The probable chemoreceptor glutamine deamidase CheD from Fictibacillus poses a problem of mixed chemistry. Its binding site combines greasy methionine, leucine and phenylalanine side chains with exposed backbone and positive charges, so a binder has to cover nonpolar surface without stranding polar groups.

Target sequence: MDVKTVKIGLSELGFGAGSTVLRTTGLGSCVGLVLYDADKKLSGMAHIMLPHSSLARSREINEAKYADTAIKRLVFGLEEMGSRRKALRAKIAGGAEMFQMVDQSYAMRIGPRNVEAIKSGLKEWEIPLIAEHTGGSKGRTIEFDTDTCELQIKIVHQGELVI

Starting 70-residue minibinder: DEEREERREEIMSIRAYFMQVAEILEKKFPPETAKAKIRTIFEQHLEYMEEQGYDEELIEFVRAAVEALQ

This is the structural model for those sequences.
Amino acid sequence: MDVKTVKIGLSELGFGAGSTVLRTTGLGSCVGLVLYDADKKLSGMAHIMLPHSSLARSREINEAKYADTAIKRLVFGLEEMGSRRKALRAKIAGGAEMFQMVDQSYAMRIGPRNVEAIKSGLKEWEIPLIAEHTGGSKGRTIEFDTDTCELQIKIVHQGELVI
Amino acid sequence: DEEREERREEIMSIRAYFMQVAEILEKKFPPETAKAKIRTIFEQHLEYMEEQGYDEELIEFVRAAVEALQ
């Protein structure tokens, strides 16, 4: 049976079921967030760029771009697909600091801010964070297998691992 | 091939980073002030990347972004 791959771009989110793989790349300071239901084999992935929707310049915001709105969108989307909120689990990867020597203020430490915001949001939604691969200085590409709930992480110039 | 895929990831990560910086500053400051601050930060990053010997393709990408802010 062929595995279906859904590609998630910057500031996007998408969903999978069964033997679907969710994939995103370009996770430097961005964070890839996966919410999933292992029993129903449902998943959602967001490529989060910024920590809070208060950073949006317009009233019509891209909800996938910000941690607070992206978590909400993933939760509601998975519930619409048949998941229960208490069944949801999370895995995250990304949040690197590729330019530490240049970007010294906390306001410009975007990776750590994204990770912190996502963890705070997950706690607020009472969604367990099962595994993470965050920080560091290298970008990542990730693939989430909805059937196995494994998150494969490819780290630029370093190889890959599964969490 | 795998080397080209890694290069695309690197470019996308760097592009996303500069978009993140621009959005933060554009929210915080009036348009002309934000543009000046964004240009300054991009120039600092370009200088850092040149000093560290980043791949020329990545450097050229950032240089073009700085020039677009002139």
């Amino acid at each position: 049976m062929d595995v279906k791959t859904v590609k998630i771009g910057l500031s996007e989110l998408g969903f999978g079921a069964g033997s679907t793989v969710l994939r995103t790349t370009g996770l430097g300071s961005c964070v890839g967030l996966v919410l999933y239901d292992a029993d129903k084999k449902l998943s959602g992935m967001a490529h989060i760029m910024l920590p809070h929707s208060s950073l949006a310049r317009s009233r019509e915001i891209n909800e996938a771009k910000y941690a607070d709105t992206a978590i909400k969108r993933l939760v509601f989307g998975l519930e619409e697909m048949g998941s229960r909120r208490k069944a949801l689990r999370a895995k995250i990867a990304g949040g690197a600091e590729m330019f530490q020597m240049v970007d010294q203020s906390y306001a410009m430490r975007i990776g750590p801010r994204n990770v912190e915001a996502i963890k705070s949001g997950l706690k607020e939604w009472e969604i367990p964070l099962i595994a993470e691969h965050t920080g560091g200085s290298k970008g990542r590409t990730i693939e989430f297998d909805t059937d196995t709930c494994e998150l494969q992480i490819k780290i630029v110039h370093q190889g890959e691992l599964v969490i | 091939d795998e080397e080209r895929e890694e290069r695309r990831e690197e470019i996308m990560s760097i592009r996303a980073y500069f978009m993140q910086v621009a959005e933060i500053l554009e929210k915080k400051f009036p348009p002309e002030t934000a543009k000046a601050k964004i240009r300054t930060i991009f120039e600092q990053h370009l200088e850092y990347m040149e000093e560290q010997g980043y791949d020329e393709e990545l450097i050229e990408f950032v240089r073009a972004a700085v020039e677009a802010l002139q």

All structures here are computed, and every change in binding reflects how a structure prediction model rates the interface, with nothing measured. Each variant is compared with the parent sequence, the best design so far. Mutations are always in the binder, and they lie in its first helix unless noted.

## Y17→M

Can methionine stand in for an interface tyrosine? Y17 rests against target M98, F99 and I110 and hydrogen bonds to target D103. The variant is predicted to bind worse. Methionine keeps only the F99 contact, and contacts along the binder's second helix shift. Losing the ring and its hydroxyl together leaves open which matters more.

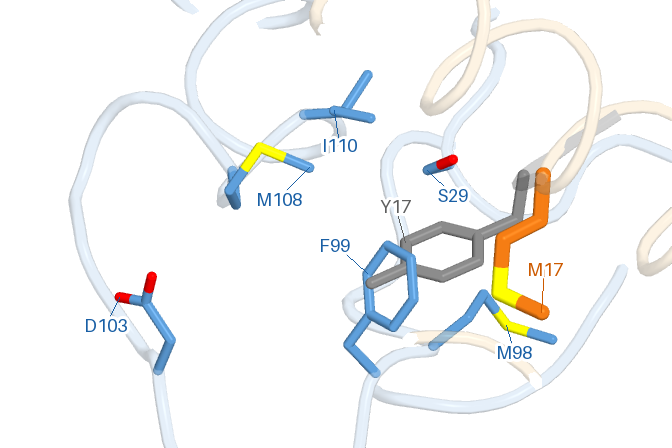
Y17→M near target M98, F99, D103 and I110, with the old side chain gray, the new one orange and target residues blue. Only one of the repeated predictions is pictured each time, with dashes for its possible hydrogen bonds; the text follows the consensus of the predictions, so the two can differ.

## E23→Y

What happens when a ring replaces a charge? E23 touches target L50 and forms a salt bridge with target K65. Predicted binding weakens. Tyrosine still meets L50 and reaches target R57, but that apparently does not repay the lost charge pair.

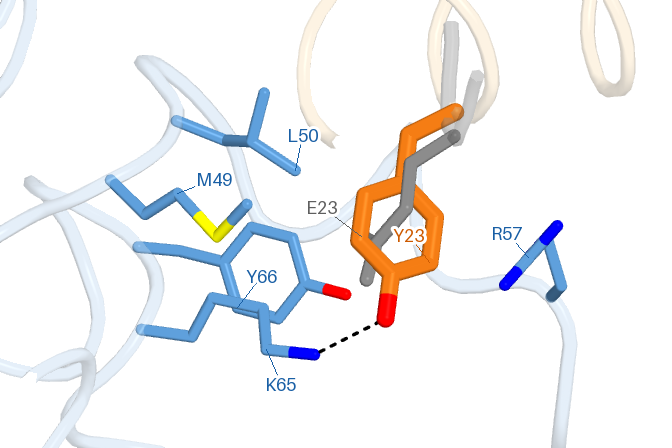
E23→Y beside target L50, R57 and K65.

## M12→Y

Is there room for an aromatic residue at position 12? M12 lies against target L10, T25 and G26. The prediction is essentially unchanged. Tyrosine keeps T25 and G26 and hydrogen bonds to the L10 backbone, while binder E9 loses several contacts, so gains and losses may cancel.

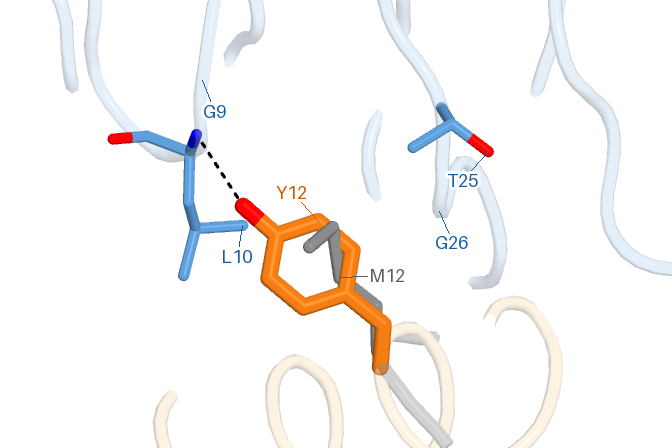
M12→Y with target L10, T25 and G26.

## R15→E

Does charge matter away from direct contact? R15 has no lasting contact with the target. With the charge reversed, the binder is predicted to bind worse. Glutamate makes no steady contact either, though binder E9 shifts from target G26, G139 and R140 toward T25 and T141. The cause is unclear and presumably indirect.

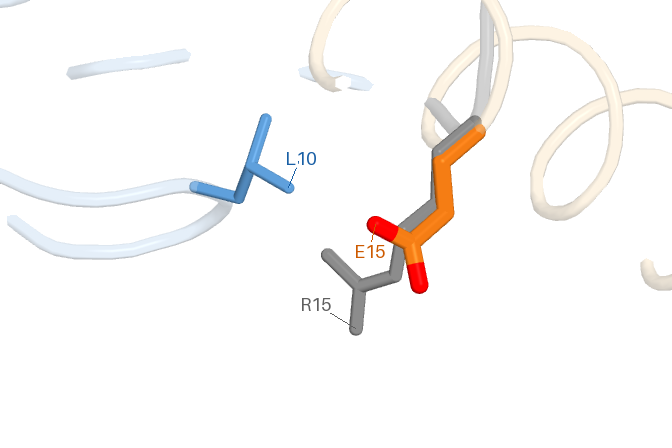
R15→E and target L10.

## E5→D

How does a shorter acid fare near the binder's N-terminus? E5 forms a salt bridge with target R23. The variant is predicted to bind about as well as the parent sequence. Aspartate loses the bridge, which suggests that this peripheral pair contributes little.

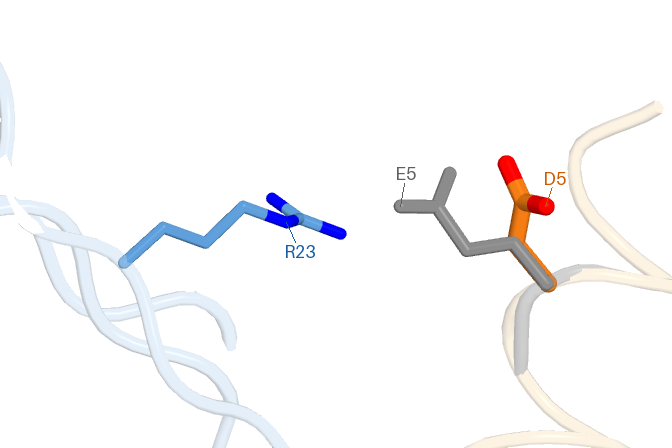
E5→D next to target R23.

## E9→K

Can position 9 take a positive charge? E9 sits against target G26, G139, R140 and V156 and hydrogen bonds to the R140 backbone. Lysine is predicted to bind worse. It only grazes target T25, G26 and T141, and binder S13 and Y17 each lose a hydrogen bond. A long cation may fit poorly beside the target's arginine.

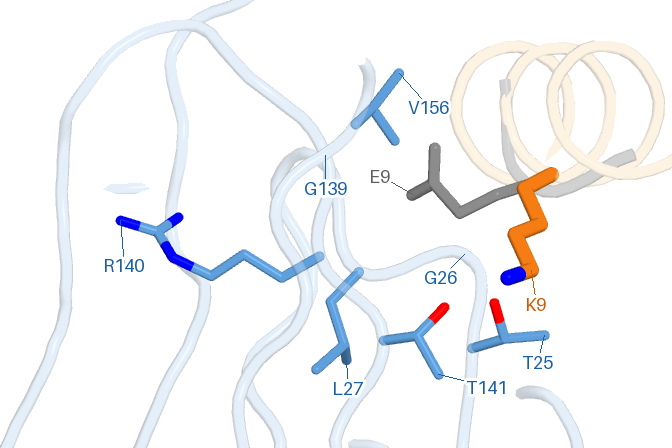
E9→K among target T25, G26, R140, T141 and V156.

## Q20→K

Will lysine serve in the middle of the interface? Q20 hydrogen bonds to the backbone of target M49 and nestles against M49, L50 and I110. The variant is predicted to bind far worse. The model cannot place it with confidence, so its contacts are unknown. Burying a charge among these nonpolar side chains is plausibly costly.

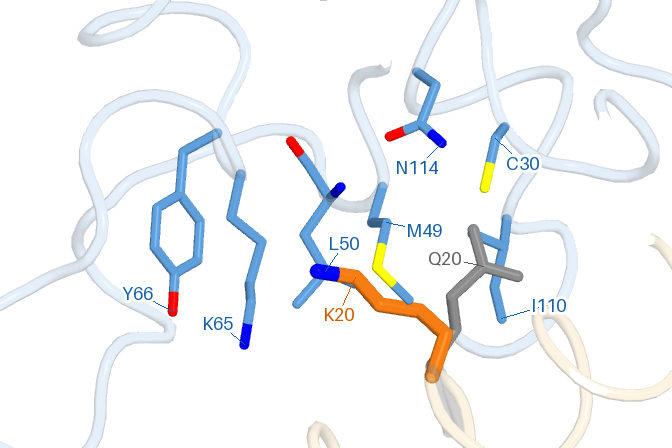
Q20→K laid onto the parent's pose, near target M49, L50 and I110.

## E6→T

Is threonine enough at position 6? E6 hydrogen bonds to both the side chain and backbone of target H157. Predicted binding drops. Threonine merely brushes target V156 and H157, probably because it is too short to make glutamate's bonds.

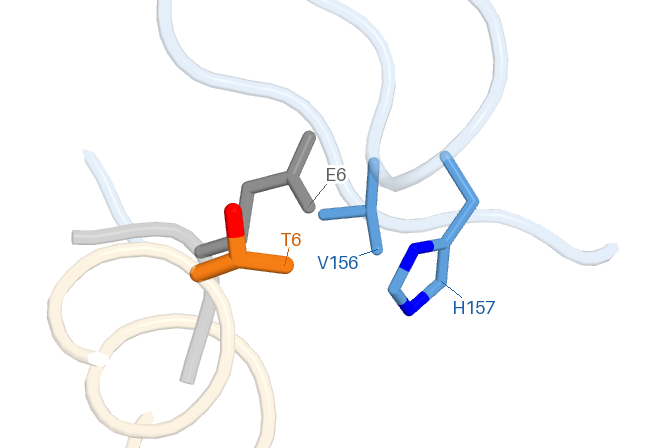
E6→T beside target V156 and H157.

## E9→V

What about a small nonpolar residue at position 9? E9 contacts target G26, G139, R140 and V156, including that backbone hydrogen bond to R140. The valine variant is predicted to bind better, and it becomes the parent sequence.

Valine touches G139 and V156. Binder E6 now also meets V156, binder I14 reaches target M98, and binder Y17 trades its hydrogen bond from target D103 to Q104. A compact, uncharged side chain may settle here more easily than glutamate or lysine, both of which must shed water to fit.

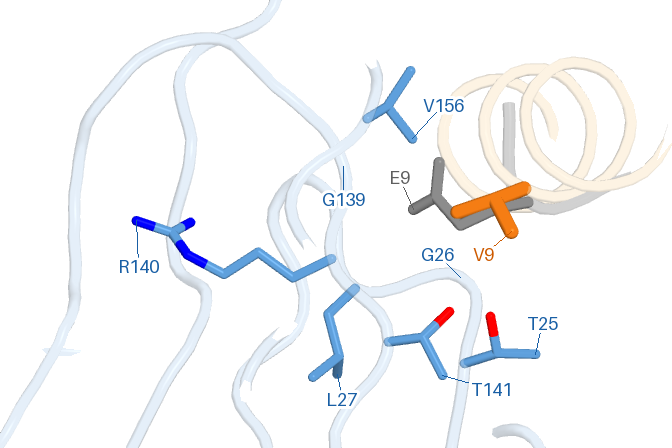
E9→V among target G26, G139, R140 and V156.

## L25→D

Can a leucine on the fringe become an acid? L25 makes only glancing contact with target M108. This variant is predicted to bind far worse. Aspartate has no steady target contact, and binder K27 loses target L55. Those changes hardly explain so large a drop. Aspartate is a poor helix former and may disturb the binder's own packing.

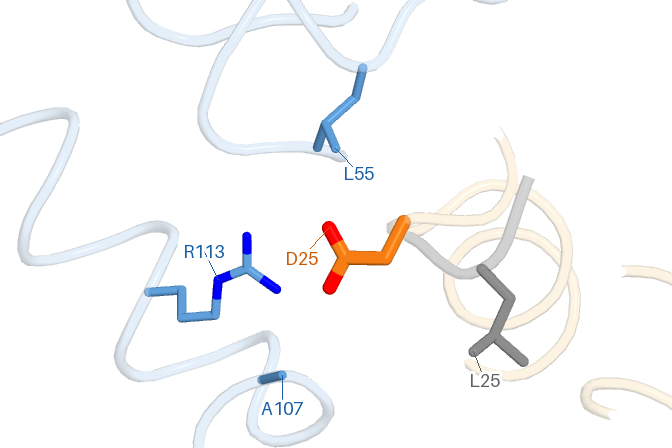
L25→D with the parent laid onto the new pose, near target L55, A107 and R113.

## Q20→F

Would a nonpolar ring suit position 20? Q20 combines contacts to target M49, L50 and I110 with a hydrogen bond to the M49 backbone. Predicted binding falls sharply. Phenylalanine keeps L50 and I110 but loses M49, and binder A16 and Y17 also lose contacts. Taken with the lysine result, this suggests a need for a neutral side chain that can pair with the backbone.

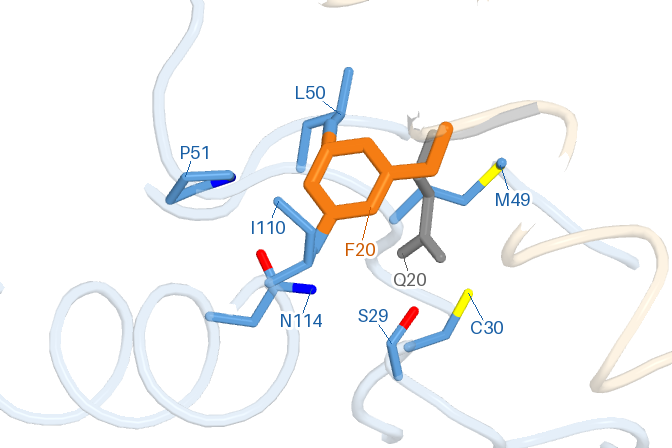
Q20→F near target M49, L50 and I110.

## F18→L

What does a smaller hydrophobe do at position 18? In the parent sequence, F18 leans on target F99. Leucine is predicted to bind better, and it joins V9 in the new parent sequence. It has no steady target contact, so the contacts do not account for the gain. Leucine may simply favor the helix or fit the binder's interior better.

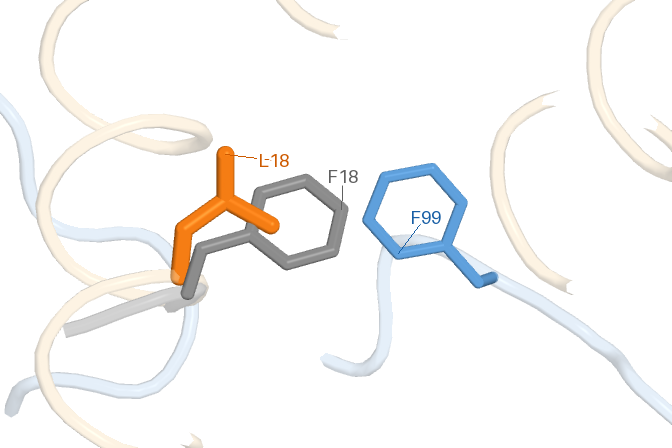
F18→L and target F99.

## Y48→F

Does the hydroxyl of Y48 matter? This second-helix residue covers target F99, Q100 and M101 and hydrogen bonds to the Q100 backbone. Predicted binding holds steady. Phenylalanine loses the bond but touches all three residues, so the ring appears sufficient.

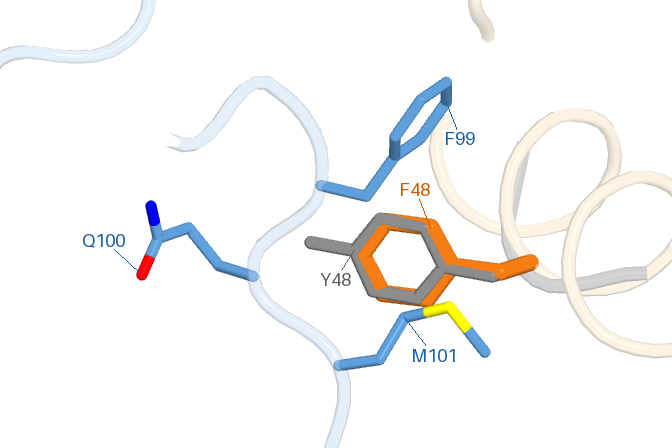
Y48→F against target F99, Q100 and M101.

## Y17→M with V9 and L18

How does methionine fare in the updated parent sequence? Y17 still touches target M98, F99 and I110, and now hydrogen bonds to target Q104. Once again, the variant is predicted to bind worse. Methionine retains only F99, and the second helix rearranges its contacts. The similar result in both backgrounds suggests a preference of the position itself.

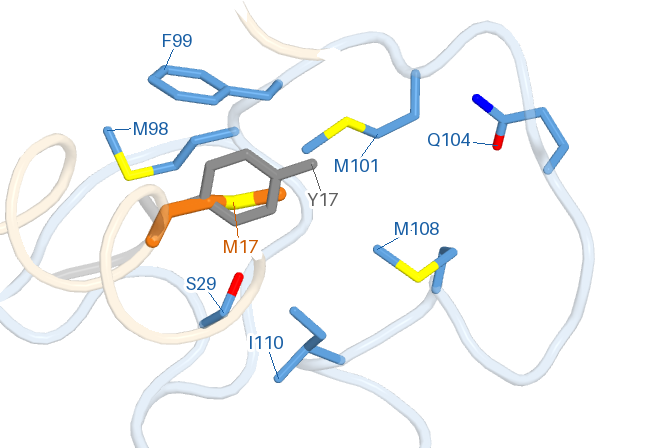
Y17→M near target M98, F99, Q104 and I110.

## Y17→N

Can a small polar residue take this place? The mutation removes the same ring from target M98, F99 and I110, along with the bond to Q104. Asparagine is predicted to bind about as well as tyrosine. It touches F99 and finds a new hydrogen bond to target S29. Since methionine touches F99 too, a polar partner seems to matter more here than bulk.

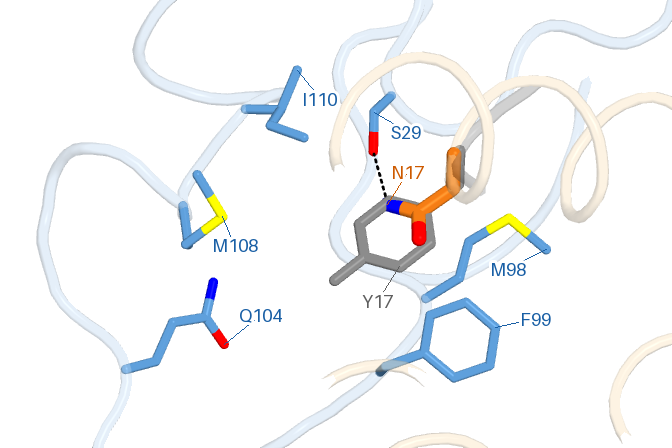
Y17→N with target S29, F99 and Q104.

## Y54→M

How much does a loop tyrosine contribute? Binder Y54 touches target F99 and hydrogen bonds to the backbone of target M98. The prediction barely moves. Methionine holds neither contact, suggesting that they are dispensable while other binder residues surround F99.

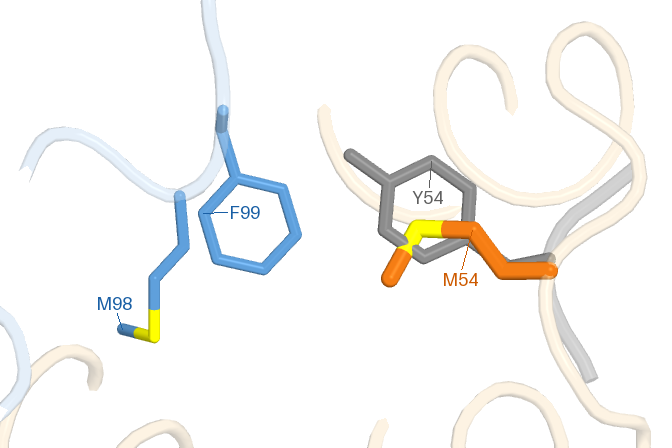
Y54→M beside target M98 and F99.

## M12→L

Does a branched side chain suit position 12? In this parent sequence, M12 touches only target T25. The variant is predicted to bind neither better nor worse. Leucine meets T25 and also target G26. As with tyrosine, the site seems tolerant of different large, uncharged shapes.

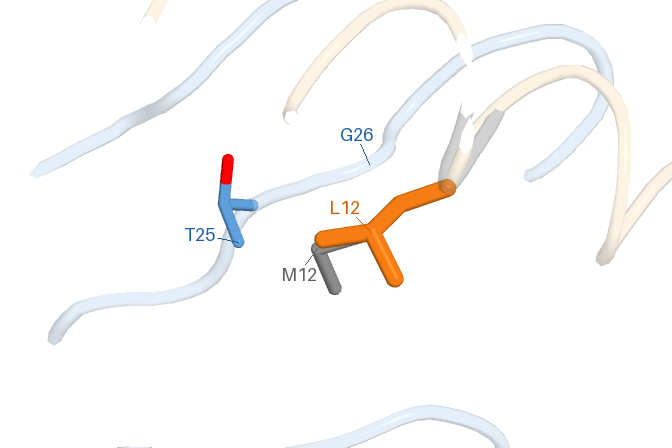
M12→L with target T25 and G26.

## What this target wants

The best design carries E9→V/F18→L and is predicted to bind far better than the starting design, with a confidently modelled interface.

Final sequence: DEEREERRVEIMSIRAYLMQVAEILEKKFPPETAKAKIRTIFEQHLEYMEEQGYDEELIEFVRAAVEALQ

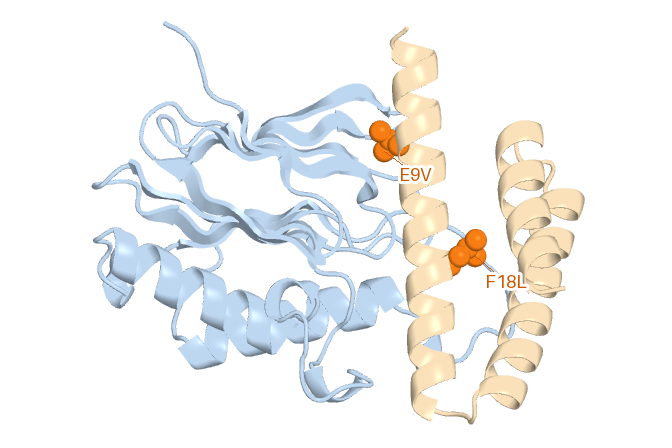
The final complex, with the target pale blue, the binder pale orange and the side chains that differ from the start as orange spheres.

The predictions favor a long helix held by a few well-matched polar groups. Binder position 20 wants glutamine, bonded to the backbone of target M49. Position 6 favors glutamate reaching target H157, and position 23 glutamate paired with target K65. Position 17 does best with a side chain that both touches target F99 and makes a hydrogen bond, as tyrosine and asparagine do.

Among nonpolar residues, the model prefers compact valine at position 9, against target V156, and leucine at 18. A ring at 48 covers target F99 to M101 with or without its hydroxyl. Positions 5, 12 and 54 tolerate the replacements tried.

Above all, the predictions argue against lysine or phenylalanine at 20 and aspartate at 25. They also disfavor threonine at 6, lysine at 9, glutamate at 15, methionine at 17 and tyrosine at 23. Positions 15, 18 and 25 show that a residue can sway predicted binding while making little contact with the target.